Biochemist: A tryptophan in a loop stands out at this site on a cyclophilin-like fold protein from Gammaproteobacteria, and the binder is a 120-residue nanobody.

The target sequence is: MYNIRITIGDRVVSACLEDSAATRDFMAQLPLNLDLEDYSATEKIAYLPHKLATDGAPSGINPEVGDVTYYAPWGNLALFYRDFGYSSGLVRLGRITGGLEHLGYRGSKLVKIERVPGN

The starting nanobody is: QLQLQESGPGLVKPSETLSLTCTVSGGSSSNSLKAWGWIRQPPGKGLEWIGHISFGGVTDYNPSLENRVTISVDTSKNQFSLKLSSVTAADTAVYYCARYFMYDLFGSHRGQGTLVTVSS

Predicted structure:
Amino acid sequence: MYNIRITIGDRVVSACLEDSAATRDFMAQLPLNLDLEDYSATEKIAYLPHKLATDGAPSGINPEVGDVTYYAPWGNLALFYRDFGYSSGLVRLGRITGGLEHLGYRGSKLVKIERVPGN
Amino acid sequence: QLQLQESGPGLVKPSETLSLTCTVSGGSSSNSLKAWGWIRQPPGKGLEWIGHISFGGVTDYNPSLENRVTISVDTSKNQFSLKLSSVTAADTAVYYCARYFMYDLFGSHRGQGTLVTVSS
């Protein structure tokens, strides 16, 4: 289990990630400053500087509100604030635990993603 | 209006590298919400996805071709390219460049296509 925080201006989104090959690769890249941009009014996306290993992940998932995911074909995080249909190549990393409402902005904002100490 | 135009040699010798460029013009939406790639259609067969490259630079290739394919972007020229190494007659096809949206299994917009023949 890993805890992260995403700082968007003066707002914070908290998430808890499962232990997996993908999440270990993701945690190894933190801290990151990324453009977090709205995609299709269902999720926010940000491109990672390095791919995540997806060994052992299902071929796809049905994302749900609060899911923290990775879209392997493009190499981006996707943070869902609405449900979406089955998506091949989408890998669940964990769940948003607080501040979901802060993902409702339009356009793109620079955010900081970092580990939360004590994990 | 988005336009995609393929360019490159129409004839390539076996064992050499097929090299194509796609020039992108028009369109108004953010590049960060798109990926760019290549599809081909061998004579008398269906479309075959080759691969694409996302705004972040991540490539995703057809596993049957991945050892021979490189897709790259030159943002200063609004171009992206395909290199397919070690070609054989089986690589003769009409090659299309394409624009992809996320979760799209096939491109949402294609160029007109260019025939590449692999022949001695």

How do they meet?

Structural biologist: That tryptophan is target Trp74, numbering sequentially along each chain, with no antibody scheme. Binder Ala35 in CDR1, Ser54 and Val58 in CDR2, and Met102 in CDR3 gather around it, while binder Tyr103 reaches target Glu43 and Tyr71. Every contact and outcome I describe reflects how a structure prediction sees the interface, and none is a laboratory measurement. Each variant is compared with its parent, the best design so far.

Biochemist: Is binding preserved in the A35L, S54Y, V58L variant?

Structural biologist: No, it's predicted to be greatly reduced, so the parent stays. All three original residues lie against target Trp74, and Ser54 also hydrogen-bonds to its backbone. Larger side chains may crowd the tryptophan, but the variant has no reliable pose, and I can't separate the three effects.

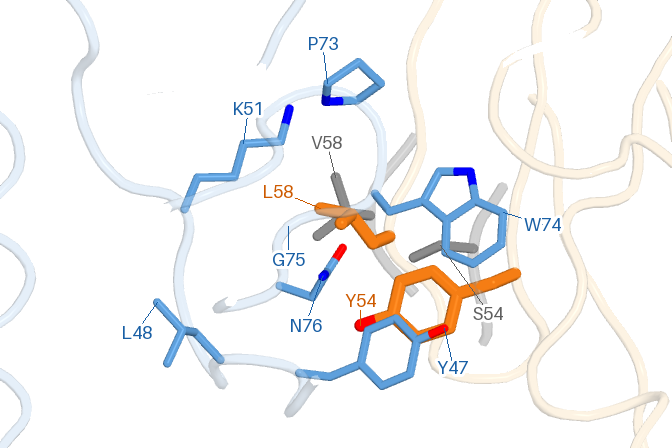
V58L and S54Y overlaid on the parent's pose near target Lys51, Trp74 and Gly75, with old side chains gray, new ones orange and target residues blue. Dashes in these pictures mark polar contacts in a single prediction; the text follows the consensus of the predictions, so the two can differ.

Biochemist: What is the impact of V58L, D60W and M102L on binding strength?

Structural biologist: Predicted strength decreases, and the parent is kept. Its Val58 touches target Lys51, Trp74 and Gly75, and its Asp60, in CDR2, meets target Pro73. Met102 nestles among target Tyr39, Ile45, Tyr71 and Trp74. The new contacts are uncertain, though a branched leucine may fit that space less well than flexible methionine.

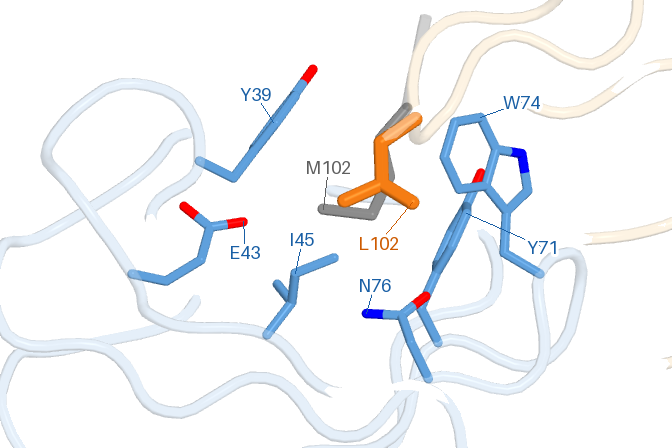
M102L among target Tyr39, Ile45, Tyr71 and Trp74.

Biochemist: Tighter or looser binding after Y100F?

Structural biologist: Tighter, in the prediction, and this becomes the parent. The substitution removes a hydroxyl from a CDR3 ring. Both rings only graze target Trp74, so the contacts don't explain the gain.

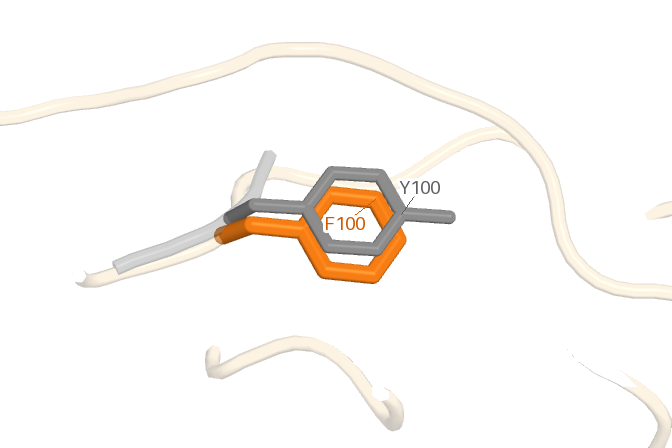
Y100F, with no target residue near enough to be drawn.

Biochemist: Tell me whether S32D, L33V and Y103L affect binding.

Structural biologist: They seem to: modelled binding weakens sharply, and we keep the parent. In CDR1, Ser32 hydrogen-bonds to target Glu37, and Leu33 rests on target Glu37 and Tyr39. In CDR3, Tyr103 hydrogen-bonds to target Glu43. With no dependable pose, I can only infer that aspartate may repel Glu37, and that leucine cannot replace a polar aromatic ring.

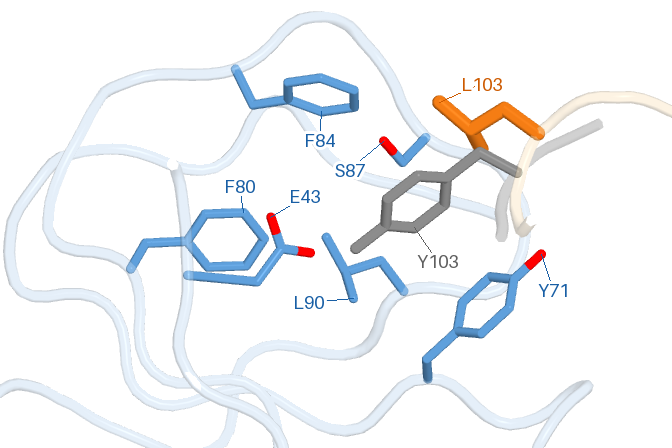
Y103L overlaid on the parent's pose beside target Glu43, Tyr71 and Phe84.

Biochemist: Does the D60R, M102R, Y103E variant preserve binding?

Structural biologist: No, predicted binding is much reduced, and it is set aside. Binder Met102 and Tyr103 both lean on target Tyr71 in largely aromatic surroundings. The variant can't be placed with confidence, but burying charges there is probably costly, and the new glutamate could repel target Glu43. The share of D60R is unknown.

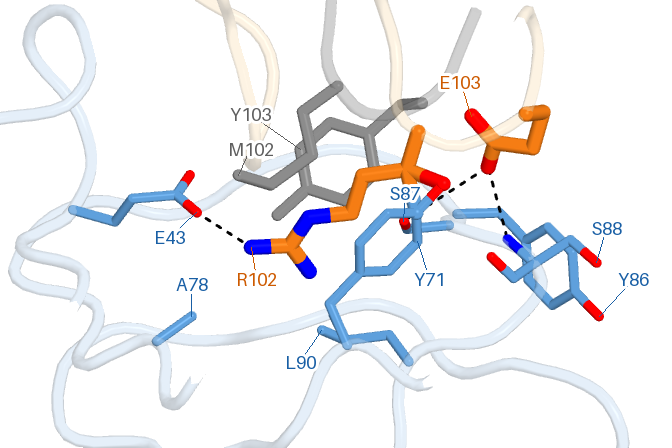
M102R and Y103E with target Glu43, Tyr71 and Ser87.

Biochemist: How does S54F alone change binding strength?

Structural biologist: Computed strength drops steeply, so Ser54 stays. The serine sits against target Trp74 and hydrogen-bonds to its backbone. Phenylalanine has no hydroxyl and needs far more room, and no convincing pose emerges. I infer that this position needs a small side chain able to make that bond.

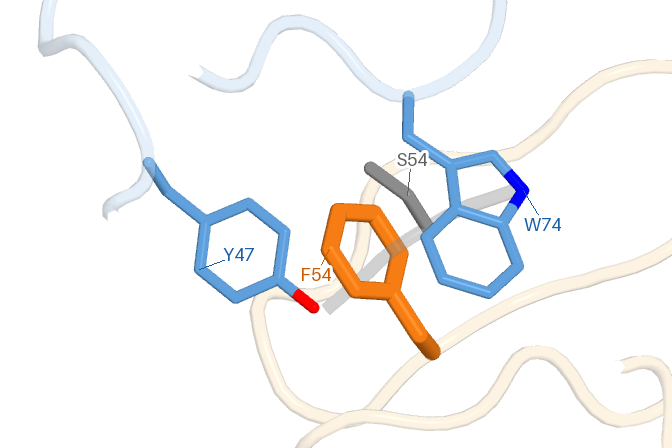
S54F beside target Tyr47 and Trp74.

Biochemist: Tighter or looser with D60S, F101E and L105Q?

Structural biologist: Tighter, as modelled, and all three pass into the new parent. In CDR3, Phe101 only brushes target Tyr39 and Trp74, whereas Glu101 hydrogen-bonds to Tyr39, a natural pairing for a carboxylate. Binder Leu33 also gains contact with target Ile45. Ser60 meets target Pro73 as aspartate does, and neither residue at binder position 105 holds a steady contact. The new bond may help, but no substitution is isolated here.

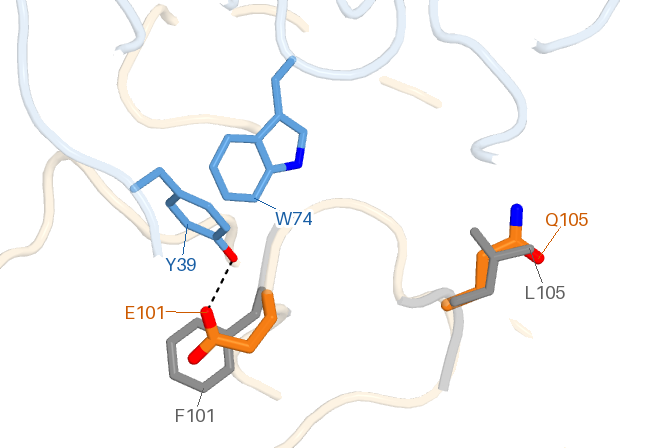
F101E and L105Q with target Tyr39 and Trp74.

Biochemist: Do L33H, S54R and S60D affect how the nanobody binds?

Structural biologist: They seem to: predicted binding is far weaker, with no trustworthy pose, and the parent stands. Histidine brings polarity to where Leu33 lies on target Glu37, Tyr39 and Ile45. Arginine replaces the compact Ser54 beside target Trp74. Either could hurt, while S60D simply restores the starting residue.

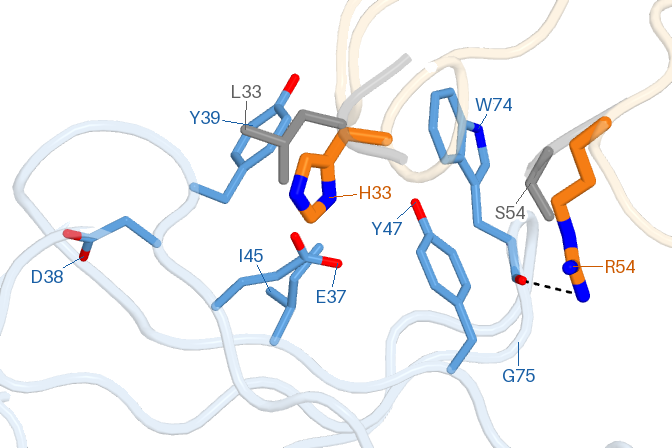
L33H and S54R near target Glu37, Tyr39, Ile45 and Trp74.

Biochemist: Is binding preserved with S30R, S54G and F100S?

Structural biologist: No, it's expected to fall a long way, and none is kept. Binder Ser30, in CDR1, only skims target Glu37, as Phe100 does target Trp74. The new arrangement is uncertain. Glycine cannot crowd anything, but it lacks the hydroxyl of Ser54, which fits the idea that smallness is not enough. The other two substitutions may also contribute.

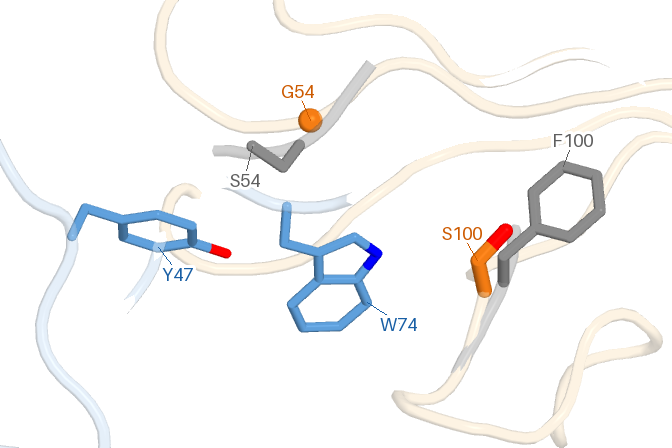
S54G and F100S with target Tyr47 and Trp74.

Biochemist: Identify the impact of Y103I on binding strength.

Structural biologist: It decreases greatly in the prediction, so Tyr103 remains. The tyrosine hydrogen-bonds to target Glu43, bonds through its backbone to target Tyr71, and lies against target Tyr71, Phe84 and Ser87. The isoleucine variant has no settled pose. Probably the site needs both the flat ring and its hydroxyl, and isoleucine offers neither.

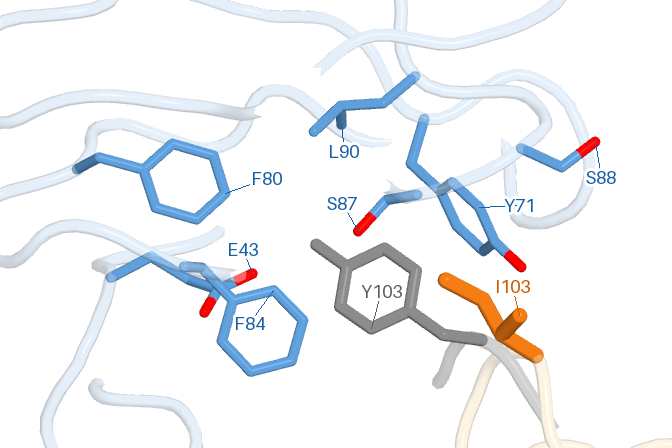
Y103I overlaid on the parent's pose among target Glu43, Tyr71, Phe84 and Ser87.

Biochemist: Tighter or looser after K34Y, S60D and E101F?

Structural biologist: Tighter, by prediction, making this the parent. In CDR1, Lys34 lightly touches target Tyr47 and Trp74, while Tyr34 just grazes Trp74. Asp60 still meets target Pro73. Phe101 gives up the hydrogen bond to target Tyr39, and binder Leu33 loses target Ile45, so the contacts don't account for the improvement. Two substitutions restore starting residues, leaving Tyr34 as the new feature, but it isn't tested alone.

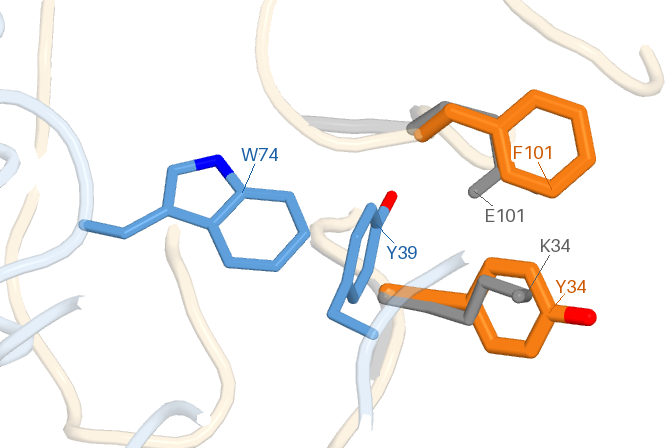
E101F and K34Y with target Tyr39 and Trp74.

Biochemist: Tell me whether F106Q affects binding.

Structural biologist: It doesn't appear to: computed binding is about the same, and the parent keeps Phe106. Neither side chain at this CDR3 position engages the target consistently, which may be why such different chemistry is tolerated.

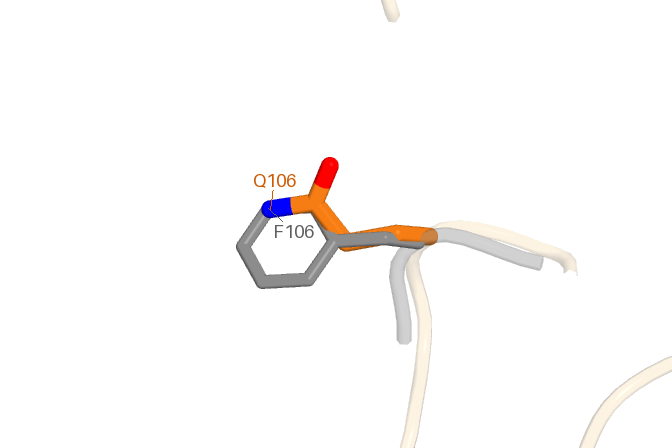
F106Q, with no target residue close enough to show.

Biochemist: Is binding preserved in the S30N, Y34L, S54Y variant?

Structural biologist: No, modelled binding is far lower, and the parent is unchanged. Binder Ser30 and Tyr34 make only glancing contacts, whereas Ser54 holds the backbone of target Trp74. There is no clear pose, but given S54F, another large ring at that position is the likeliest cause.

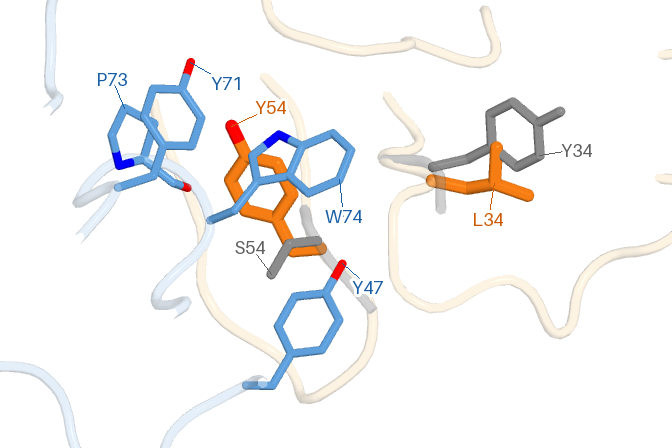
S54Y and Y34L overlaid on the parent's pose near target Tyr47, Pro73 and Trp74.

Biochemist: What do F55M, G56W and M102W do to binding strength?

Structural biologist: Predicted strength falls heavily, and all three are dropped. In CDR2, Phe55 rests on target Tyr47, and Gly56 just reaches it. The variant removes that aromatic pairing and adds two bulky rings, one where Met102 fits between target Tyr39, Ile45, Tyr71 and Trp74. Crowding is plausible, though no reliable pose confirms it.

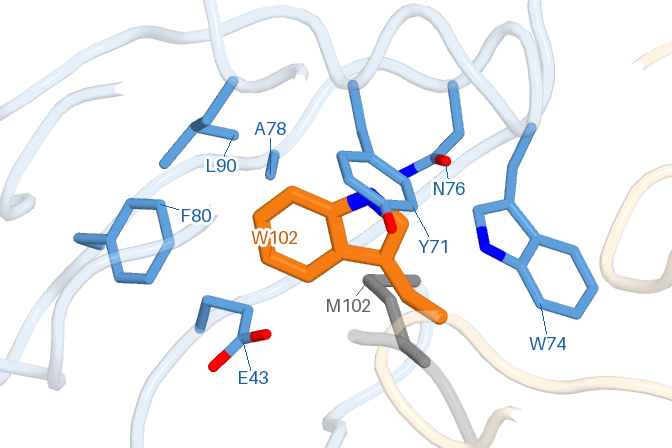
M102W with target Glu43, Tyr71 and Trp74.

Biochemist: Tighter or looser after F55H, F101E and M102L?

Structural biologist: Much looser, as computed, so the parent stays. His55 still lies on target Tyr47. Leu102 keeps the backbone hydrogen bond to target Tyr39 and the contacts with target Tyr39, Tyr71 and Trp74, but loses Ile45. Glu101 makes no hydrogen bond to Tyr39 this time. Leucine's shorter reach may matter, as may histidine's greater polarity, but these modest contact changes don't fully explain so large a loss.

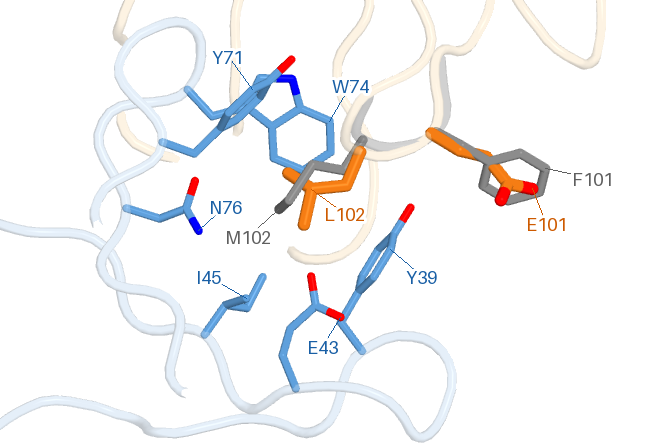
M102L and F101E among target Tyr39, Ile45, Tyr71 and Trp74.

Biochemist: Do V58Q, F100L and Y103W affect binding?

Structural biologist: They seem to: predicted binding weakens greatly, and none is carried forward. In this parent, Tyr103 keeps its hydrogen bonds and fits against target Glu43, Tyr71, Phe84, Ser87 and Leu90. Tryptophan may be too large there, and glutamine may suit target Trp74 less well than Val58 does. Without a firm pose, those are inferences, and F100L could contribute too.

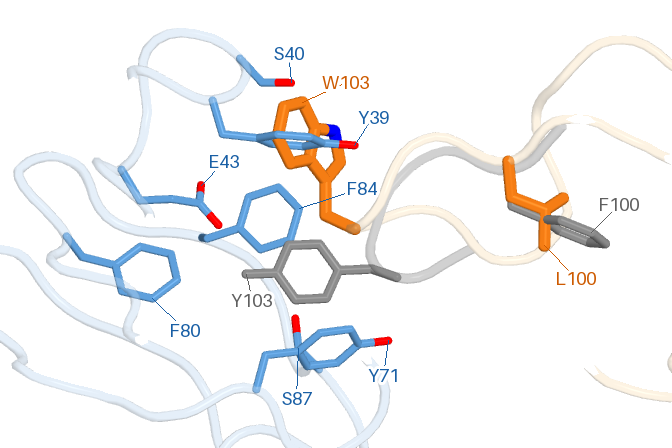
Y103W and F100L overlaid on the parent's pose near target Tyr39, Glu43, Tyr71 and Phe84.

Biochemist: Which design ranks best overall?

Structural biologist: The one from the K34Y, S60D, E101F step, which differs from the start by K34Y, Y100F and L105Q. Its predicted binding is far better than the start's, with moderate confidence in the interface.

Its sequence is: QLQLQESGPGLVKPSETLSLTCTVSGGSSSNSLYAWGWIRQPPGKGLEWIGHISFGGVTDYNPSLENRVTISVDTSKNQFSLKLSSVTAADTAVYYCARFFMYDQFGSHRGQGTLVTVSS

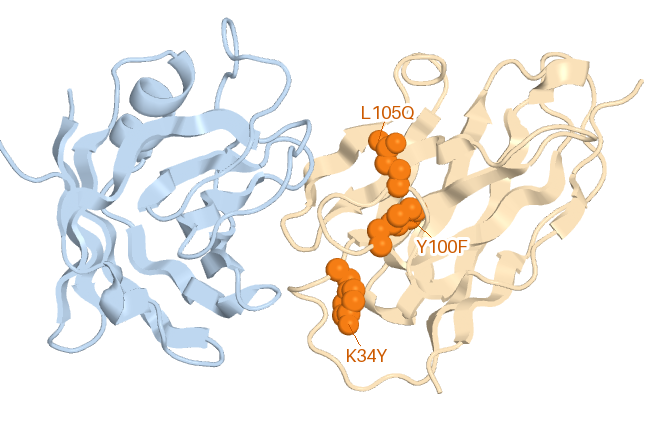
The whole final complex, with the target pale blue, the binder pale orange and side chains that differ from the start as orange spheres.

Biochemist: So what does this target want from a binder?

Structural biologist: The predictions favor compact side chains around target Trp74: binder Ala35, Val58 and especially Ser54, with its hydrogen bond to the target backbone. They favor binder Tyr103 for joining target Glu43 to the aromatic surface of Tyr71 and Phe84. Single substitutions support both Ser54 and Tyr103. From combined changes only, they also favor a long, flexible, nonpolar Met102 reaching target Ile45, a small polar Ser32 and nonpolar Leu33 by target Glu37, and an aromatic Phe55 on target Tyr47.

They disfavor bulk or loss of the hydroxyl at binder position 54, branching, charge or a large ring at 102, and aliphatic, acidic or larger residues at 103. The predicted gains come in variants that leave this core intact and alter its margins, as with Phe100, where the contacts alone give little hint of what will help.